# Editing a nanobody against a bacterial type I restriction modification DNA specificity domain-containing protein

Target sequence: MSEWKEYKLGMLGWVITGKTPSKNNPVDWGNEIPFITPSDYKNYGKFARAADRNLSQIGVERLRNKILPPNSILVTCIGSDMGKVVMNKIGVITNQQINSIIPDSNLVLC

Starting nanobody, numbered sequentially rather than by an antibody scheme: QVQLVESGGGLVQAGGSLRLSCAASGSISRIKWMGWYRQAPGKQRELVAAILVEGGTIYADSVKGRFTLSRDNAKNTVYLQMNSLKPEDTAVYYCNVVQNKEYWGQGTQVTVSS

All structures and binding outcomes here are computed predictions, not measurements.

## N96->M and V98->R

Problem: In the binder's CDR3, N96 hydrogen-bonds to target R64, and V98 rests against target R64 and N65. Do N96->M and V98->R impair predicted binding?

Solution: Yes, severely, so the starting design remains the parent sequence. The mutant has no reliable pose. Losing a hydrogen bond and adding positive charge beside an arginine could both contribute.

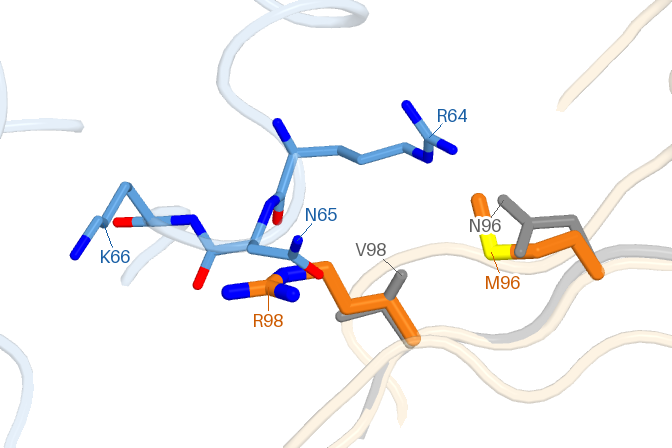
V98->R and N96->M overlaid on the parent's pose near target R64, N65 and K66, with old side chains gray, new ones orange and target residues blue. Each close-up shows one of several predicted models, with close polar atoms joined by dashes; the text counts only contacts that most of the models share.

## E54->G

Problem: E54 in CDR2 lies against target P70 and I90 and hydrogen-bonds to the backbone of target G91. Which direction does predicted binding move with E54->G?

Solution: Upward, and this mutant becomes the parent sequence. G54 bonds to G91 backbone to backbone. Binder V53 eases away from target P69 and P70, while L52 gains target V60 and I67. Removing the side chain probably lets the loop settle closer.

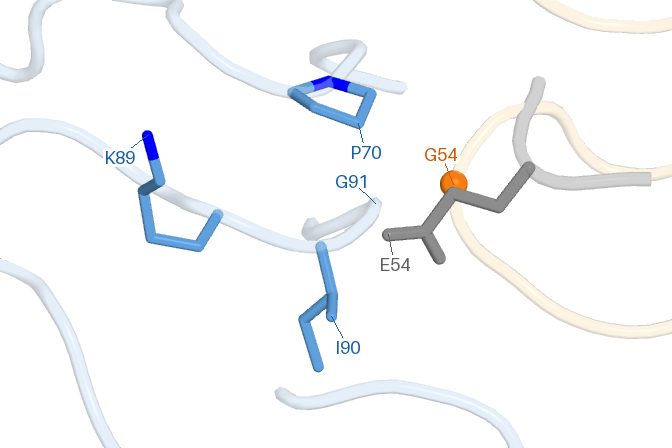
E54->G with target P70, K89, I90 and G91.

## V98->W

Problem: V98 is a small hydrophobic side chain against target R64 and N65. Could you tell me whether the V98->W mutant loses or gains predicted affinity?

Solution: It loses heavily. Tryptophan touches the same residues, but binder N96 loses its hydrogen bond to R64, suggesting that the large ring crowds this site.

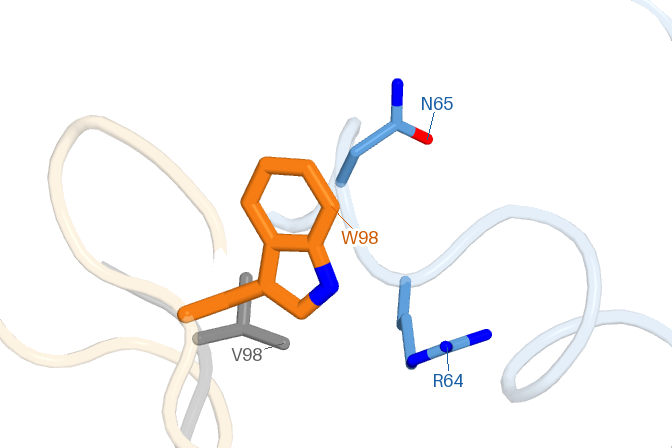
V98->W with target R64 and N65.

## G54->L, N96->E and K101->H

Problem: G54 bonds to target G91, N96 bonds to target R64, and K101 in CDR3 grazes target N65. Do G54->L, N96->E and K101->H impair modelled binding?

Solution: Yes, and the parent sequence stays. E96 forms a salt bridge with R64, and H101 makes no lasting contact. L54 touches target P70 but gives up the G91 bond, a loss that may outweigh the new charge pair.

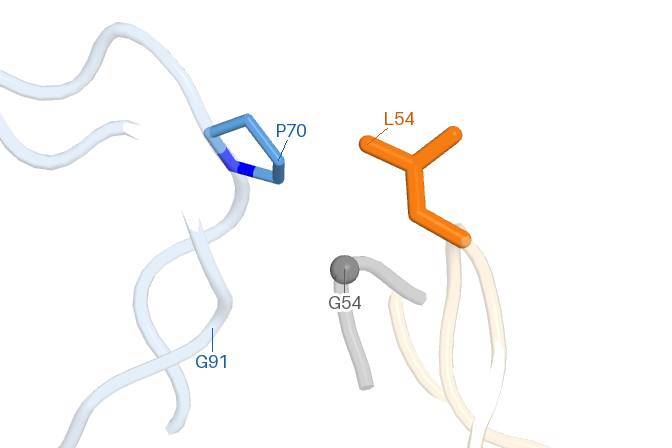
G54->L with target P70 and G91.

## R30->L

Problem: R30 in CDR1 lies against target W14 and I102 and hydrogen-bonds to the backbone of target P103. Which way does predicted binding move with R30->L?

Solution: Downward. Leucine touches target P69 and P103, but its side chain cannot donate a hydrogen bond. This patch seems to favor arginine's reach and polar tip.

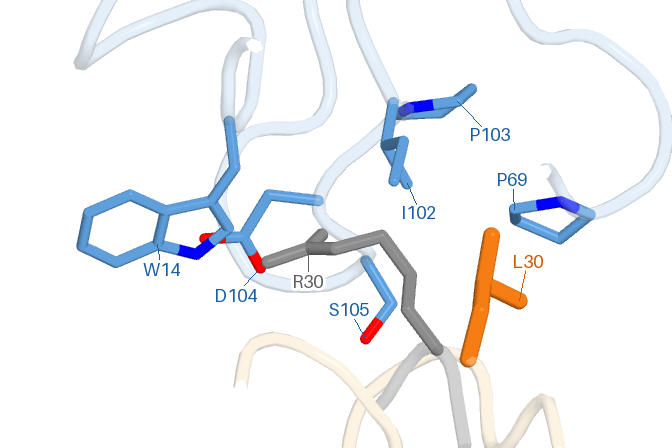
R30->L with target W14, P69, I102, P103, D104 and S105.

## N100->F and E102->Y

Problem: In CDR3, N100 rests on target W14, and E102 forms a salt bridge with target R64. Does the mutant with N100->F and E102->Y lose or gain predicted affinity?

Solution: It loses a great deal, and no dependable pose emerges. Removing R64's charge partner is a plausible cause, although the two edits cannot be separated.

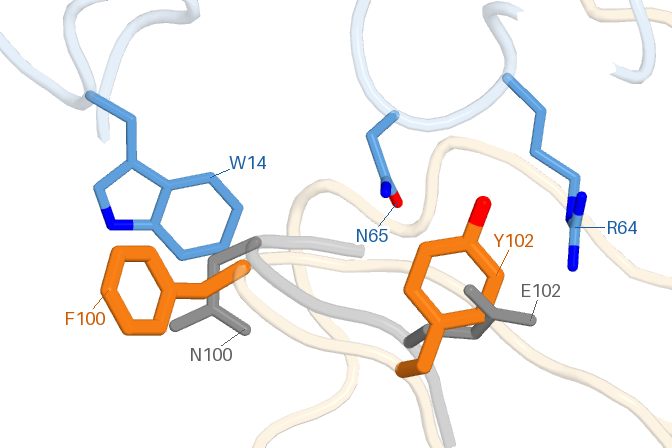
E102->Y and N100->F overlaid on the parent's pose near target W14, R64 and N65.

## L52->W and E102->I

Problem: L52 in CDR2 contacts target V60 and I67, while binder E102 pairs with target R64. Do L52->W and E102->I impair predicted binding?

Solution: Yes, greatly. The nanobody adopts a different pose, with W52 against target I33 and I67, and its own I102 against target N71 and P103. Added bulk, the missing salt bridge or both may displace it.

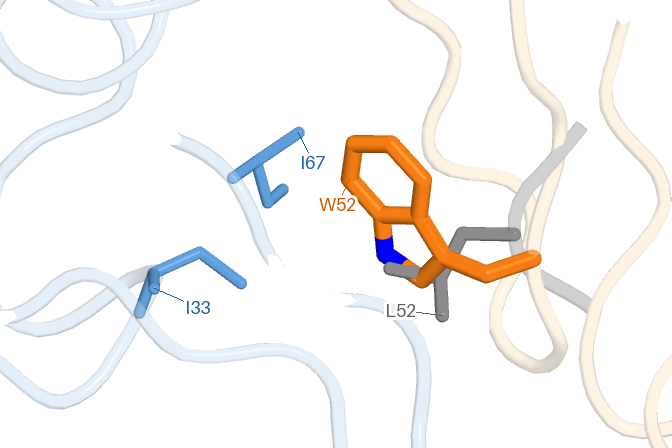
L52->W with target I33 and I67, the earlier binder overlaid on the mutant's pose.

## K32->R and V53->S

Problem: K32 in CDR1 hydrogen-bonds to the backbone of target N65 and I67 and touches both, along with P69. V53 in CDR2 only brushes target P69, P70 and G91. Where does modelled binding go with K32->R and V53->S?

Solution: Up, and both edits enter the parent sequence. R32 keeps both bonds and reaches target I102, while S53 settles against P69. Binder R30 gains a bond to the backbone of target I102. A broader arginine tip and a smaller residue at 53 may together improve the fit.

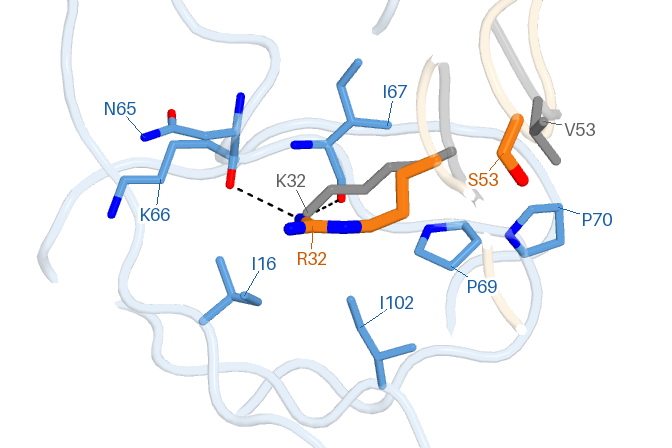
K32->R and V53->S with target I16, N65, K66, I67, P69, P70 and I102.

## L52->V, G56->L and I58->A

Problem: In CDR2, L52 contacts target V60 and I67, G56 grazes target E32, and I58 lies against target E32, Q57 and V60. Is predicted affinity lost or gained with L52->V, G56->L and I58->A?

Solution: Neither; it is about level, and the parent sequence is kept. V52 retains only I67 and A58 only Q57, but L56 now leans on E32, perhaps offsetting those losses.

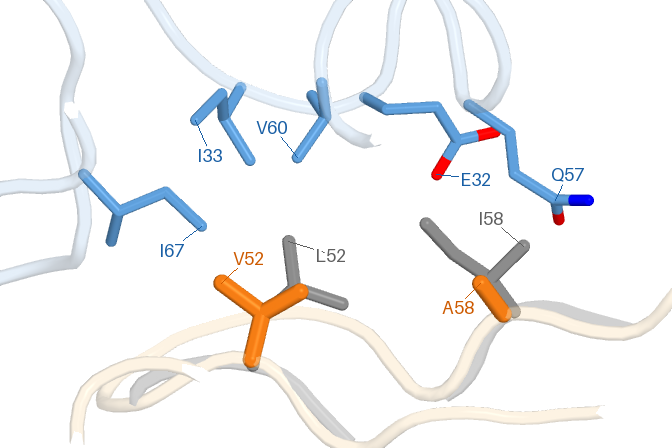
L52->V and I58->A with target E32, I33, Q57, V60 and I67.

## S29->D, I58->L and N100->R

Problem: S29 in CDR1 skims target W14 and S105, I58 contacts target E32, Q57 and V60, and N100 rests on W14. Do S29->D, I58->L and N100->R impair predicted binding?

Solution: No, they improve it, and all three join the parent sequence. D29 remains peripheral, L58 keeps E32 and Q57, and binder Y59 gains a backbone hydrogen bond to Q57. R100 stays on W14, where a cation could suit the aromatic ring. No single edit can be credited.

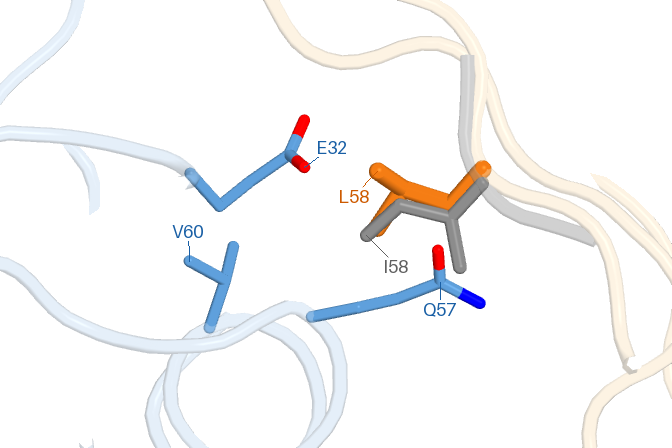
I58->L with target E32, Q57 and V60.

## L52->E

Problem: L52 sits against target I67. Which direction does predicted binding move with L52->E?

Solution: Sharply downward. Glutamate still touches I67, but binder R30, R32 and G54 lose their hydrogen bonds to target I102, I67 and G91, respectively. A charge at this hydrophobic spot probably unsettles both CDR1 and CDR2.

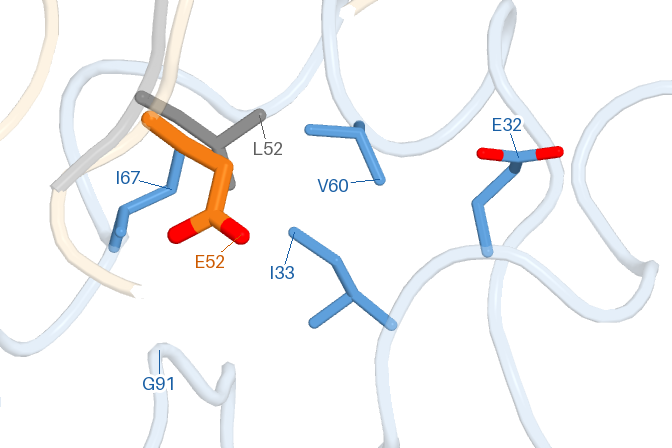
L52->E with target E32, I33, V60, I67 and G91.

## R32->S, V98->Q and R100->W

Problem: Binder R32 bonds to the backbone of target N65 and I67 and touches I67, P69 and I102. V98 contacts target R64, and R100 target W14. Could you say whether R32->S, V98->Q and R100->W lower or raise predicted affinity?

Solution: They lower it drastically, leaving no trustworthy pose. Serine is probably too short to replace arginine's bonds, though the other edits may share the blame.

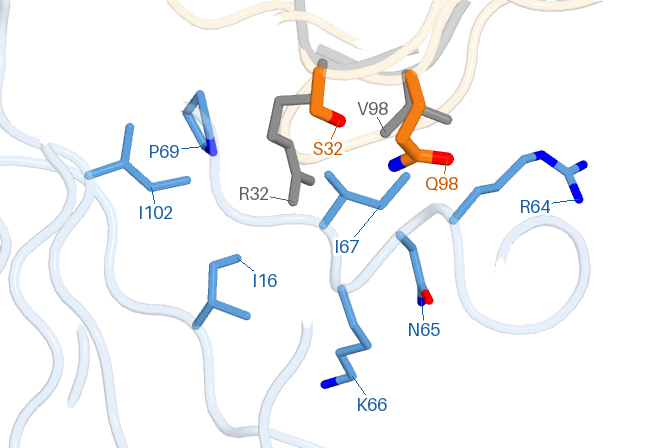
R32->S and V98->Q with target I16, R64, N65, K66, I67, P69 and I102.

## R30->T, G54->R and R100->K

Problem: Binder R30 now rests on target W14, bonds to the backbone of target I102 and P103, and forms a salt bridge with target D104. G54 bonds to target G91, and R100 touches W14. Do R30->T, G54->R and R100->K impair modelled binding?

Solution: Yes. K100 keeps W14, but T30 touches only target P69 and R54 only target P70. The lost polar bonds likely matter, as may binder D29 now lying near the like-charged D104.

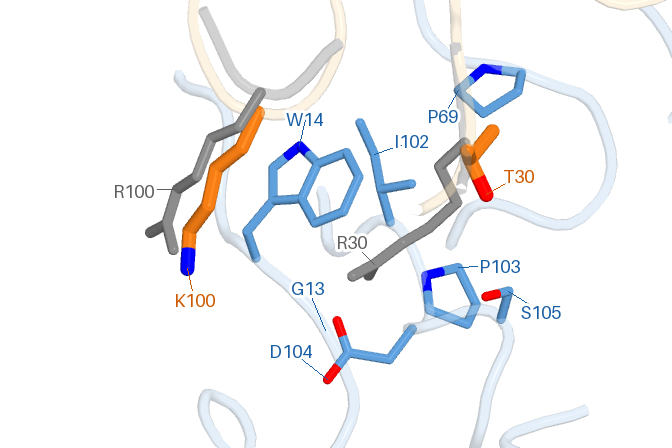
R30->T and R100->K with target G13, W14, P69, I102, P103, D104 and S105.

## R30->I, G54->T and V98->Q

Problem: Binder R30 spans target W14 and I102 to D104, G54 bonds to target G91, and V98 touches target R64. Which way does predicted binding move with R30->I, G54->T and V98->Q?

Solution: Far downward. I30 touches target W14 and P69, T54 touches target P70 and G91, and Q98 shifts to target N65. These contacts apparently cannot replace the lost hydrogen bonds and salt bridge.

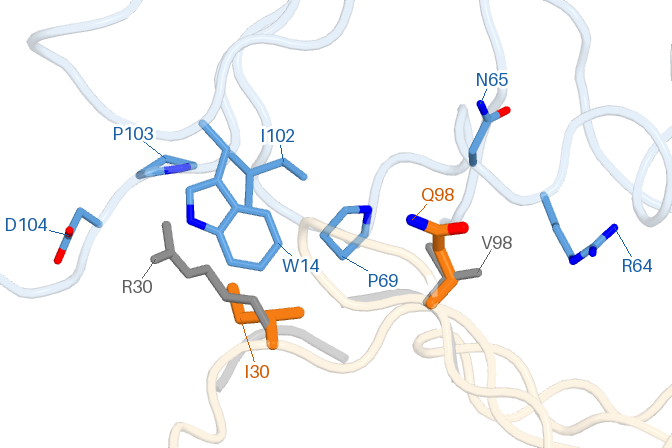
R30->I and V98->Q with target W14, R64, N65, P69, I102, P103 and D104.

## L52->R, L58->N and E102->S

Problem: Binder L52 contacts target I67, L58 contacts target E32 and Q57, and E102 pairs with target R64. Does the mutant with L52->R, L58->N and E102->S lose or gain predicted affinity?

Solution: It loses substantially, with no convincing pose. It replaces two hydrophobic side chains with polar ones and removes a salt bridge; any of these could be responsible.

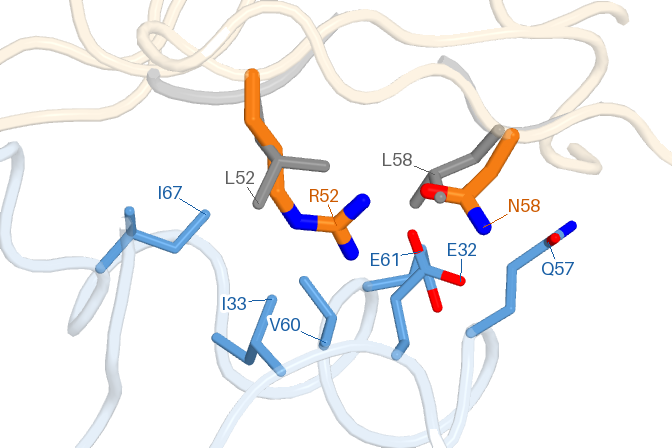
L52->R and L58->N overlaid on the parent's pose near target E32, I33, Q57, V60, E61 and I67.

## D29->T and L58->S

Problem: Binder D29 lightly touches target W14 and S105, and L58 lies against target E32 and Q57. Do D29->T and L58->S impair predicted binding?

Solution: Yes, so the parent sequence stands. T29 only grazes W14, S58 keeps just Q57, and binder R30 loses some contact with target P103. Reduced packing may explain the decline.

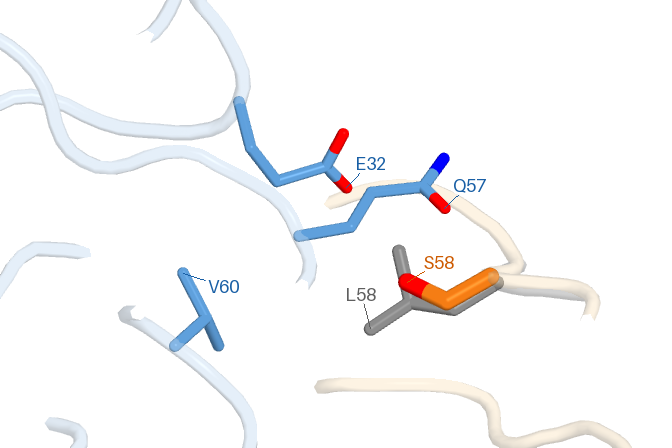
L58->S with target E32, Q57 and V60.

## The resulting design and the target's preferences

The best design carries S29->D, K32->R, V53->S, E54->G, I58->L and N100->R. It is predicted to bind far better than the start, with a confidently modelled interface.

Its sequence: QVQLVESGGGLVQAGGSLRLSCAASGSIDRIRWMGWYRQAPGKQRELVAAILSGGGTLYADSVKGRFTLSRDNAKNTVYLQMNSLKPEDTAVYYCNVVQRKEYWGQGTQVTVSS

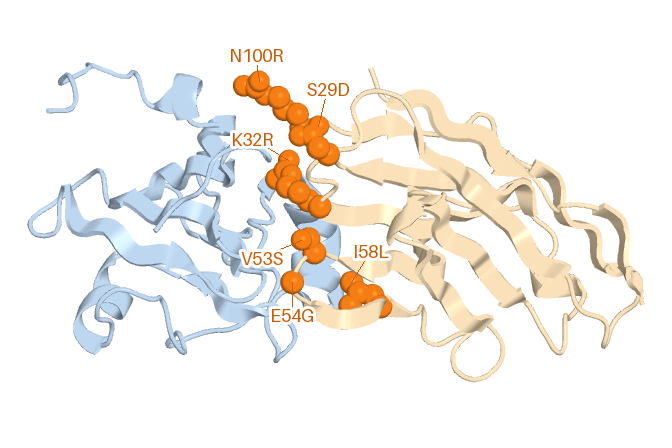
The final complex, with the target pale blue, the binder pale orange and side chains that differ from the start as orange spheres.

The predictions favor arginines at binder positions 30 and 32, bonding to the target's backbone at I102 and P103 and at N65 and I67. In CDR2 they favor a moderate hydrophobic residue at 52, glycine at 54 for the bond to target G91, and, less certainly, serine at 53 and leucine at 58.

Target R64 is held by binder N96, a compact V98 and an acidic E102, together with the unedited W33 and Y37, which also meet target E61. Binder Q99 and R100 cover target W14.

The clearest things to avoid are leucine at 30, glutamate at 52 and tryptophan at 98. Mutants that restore a side chain at 54 or remove the acid at 102 are also consistently predicted to bind worse, though always alongside other edits.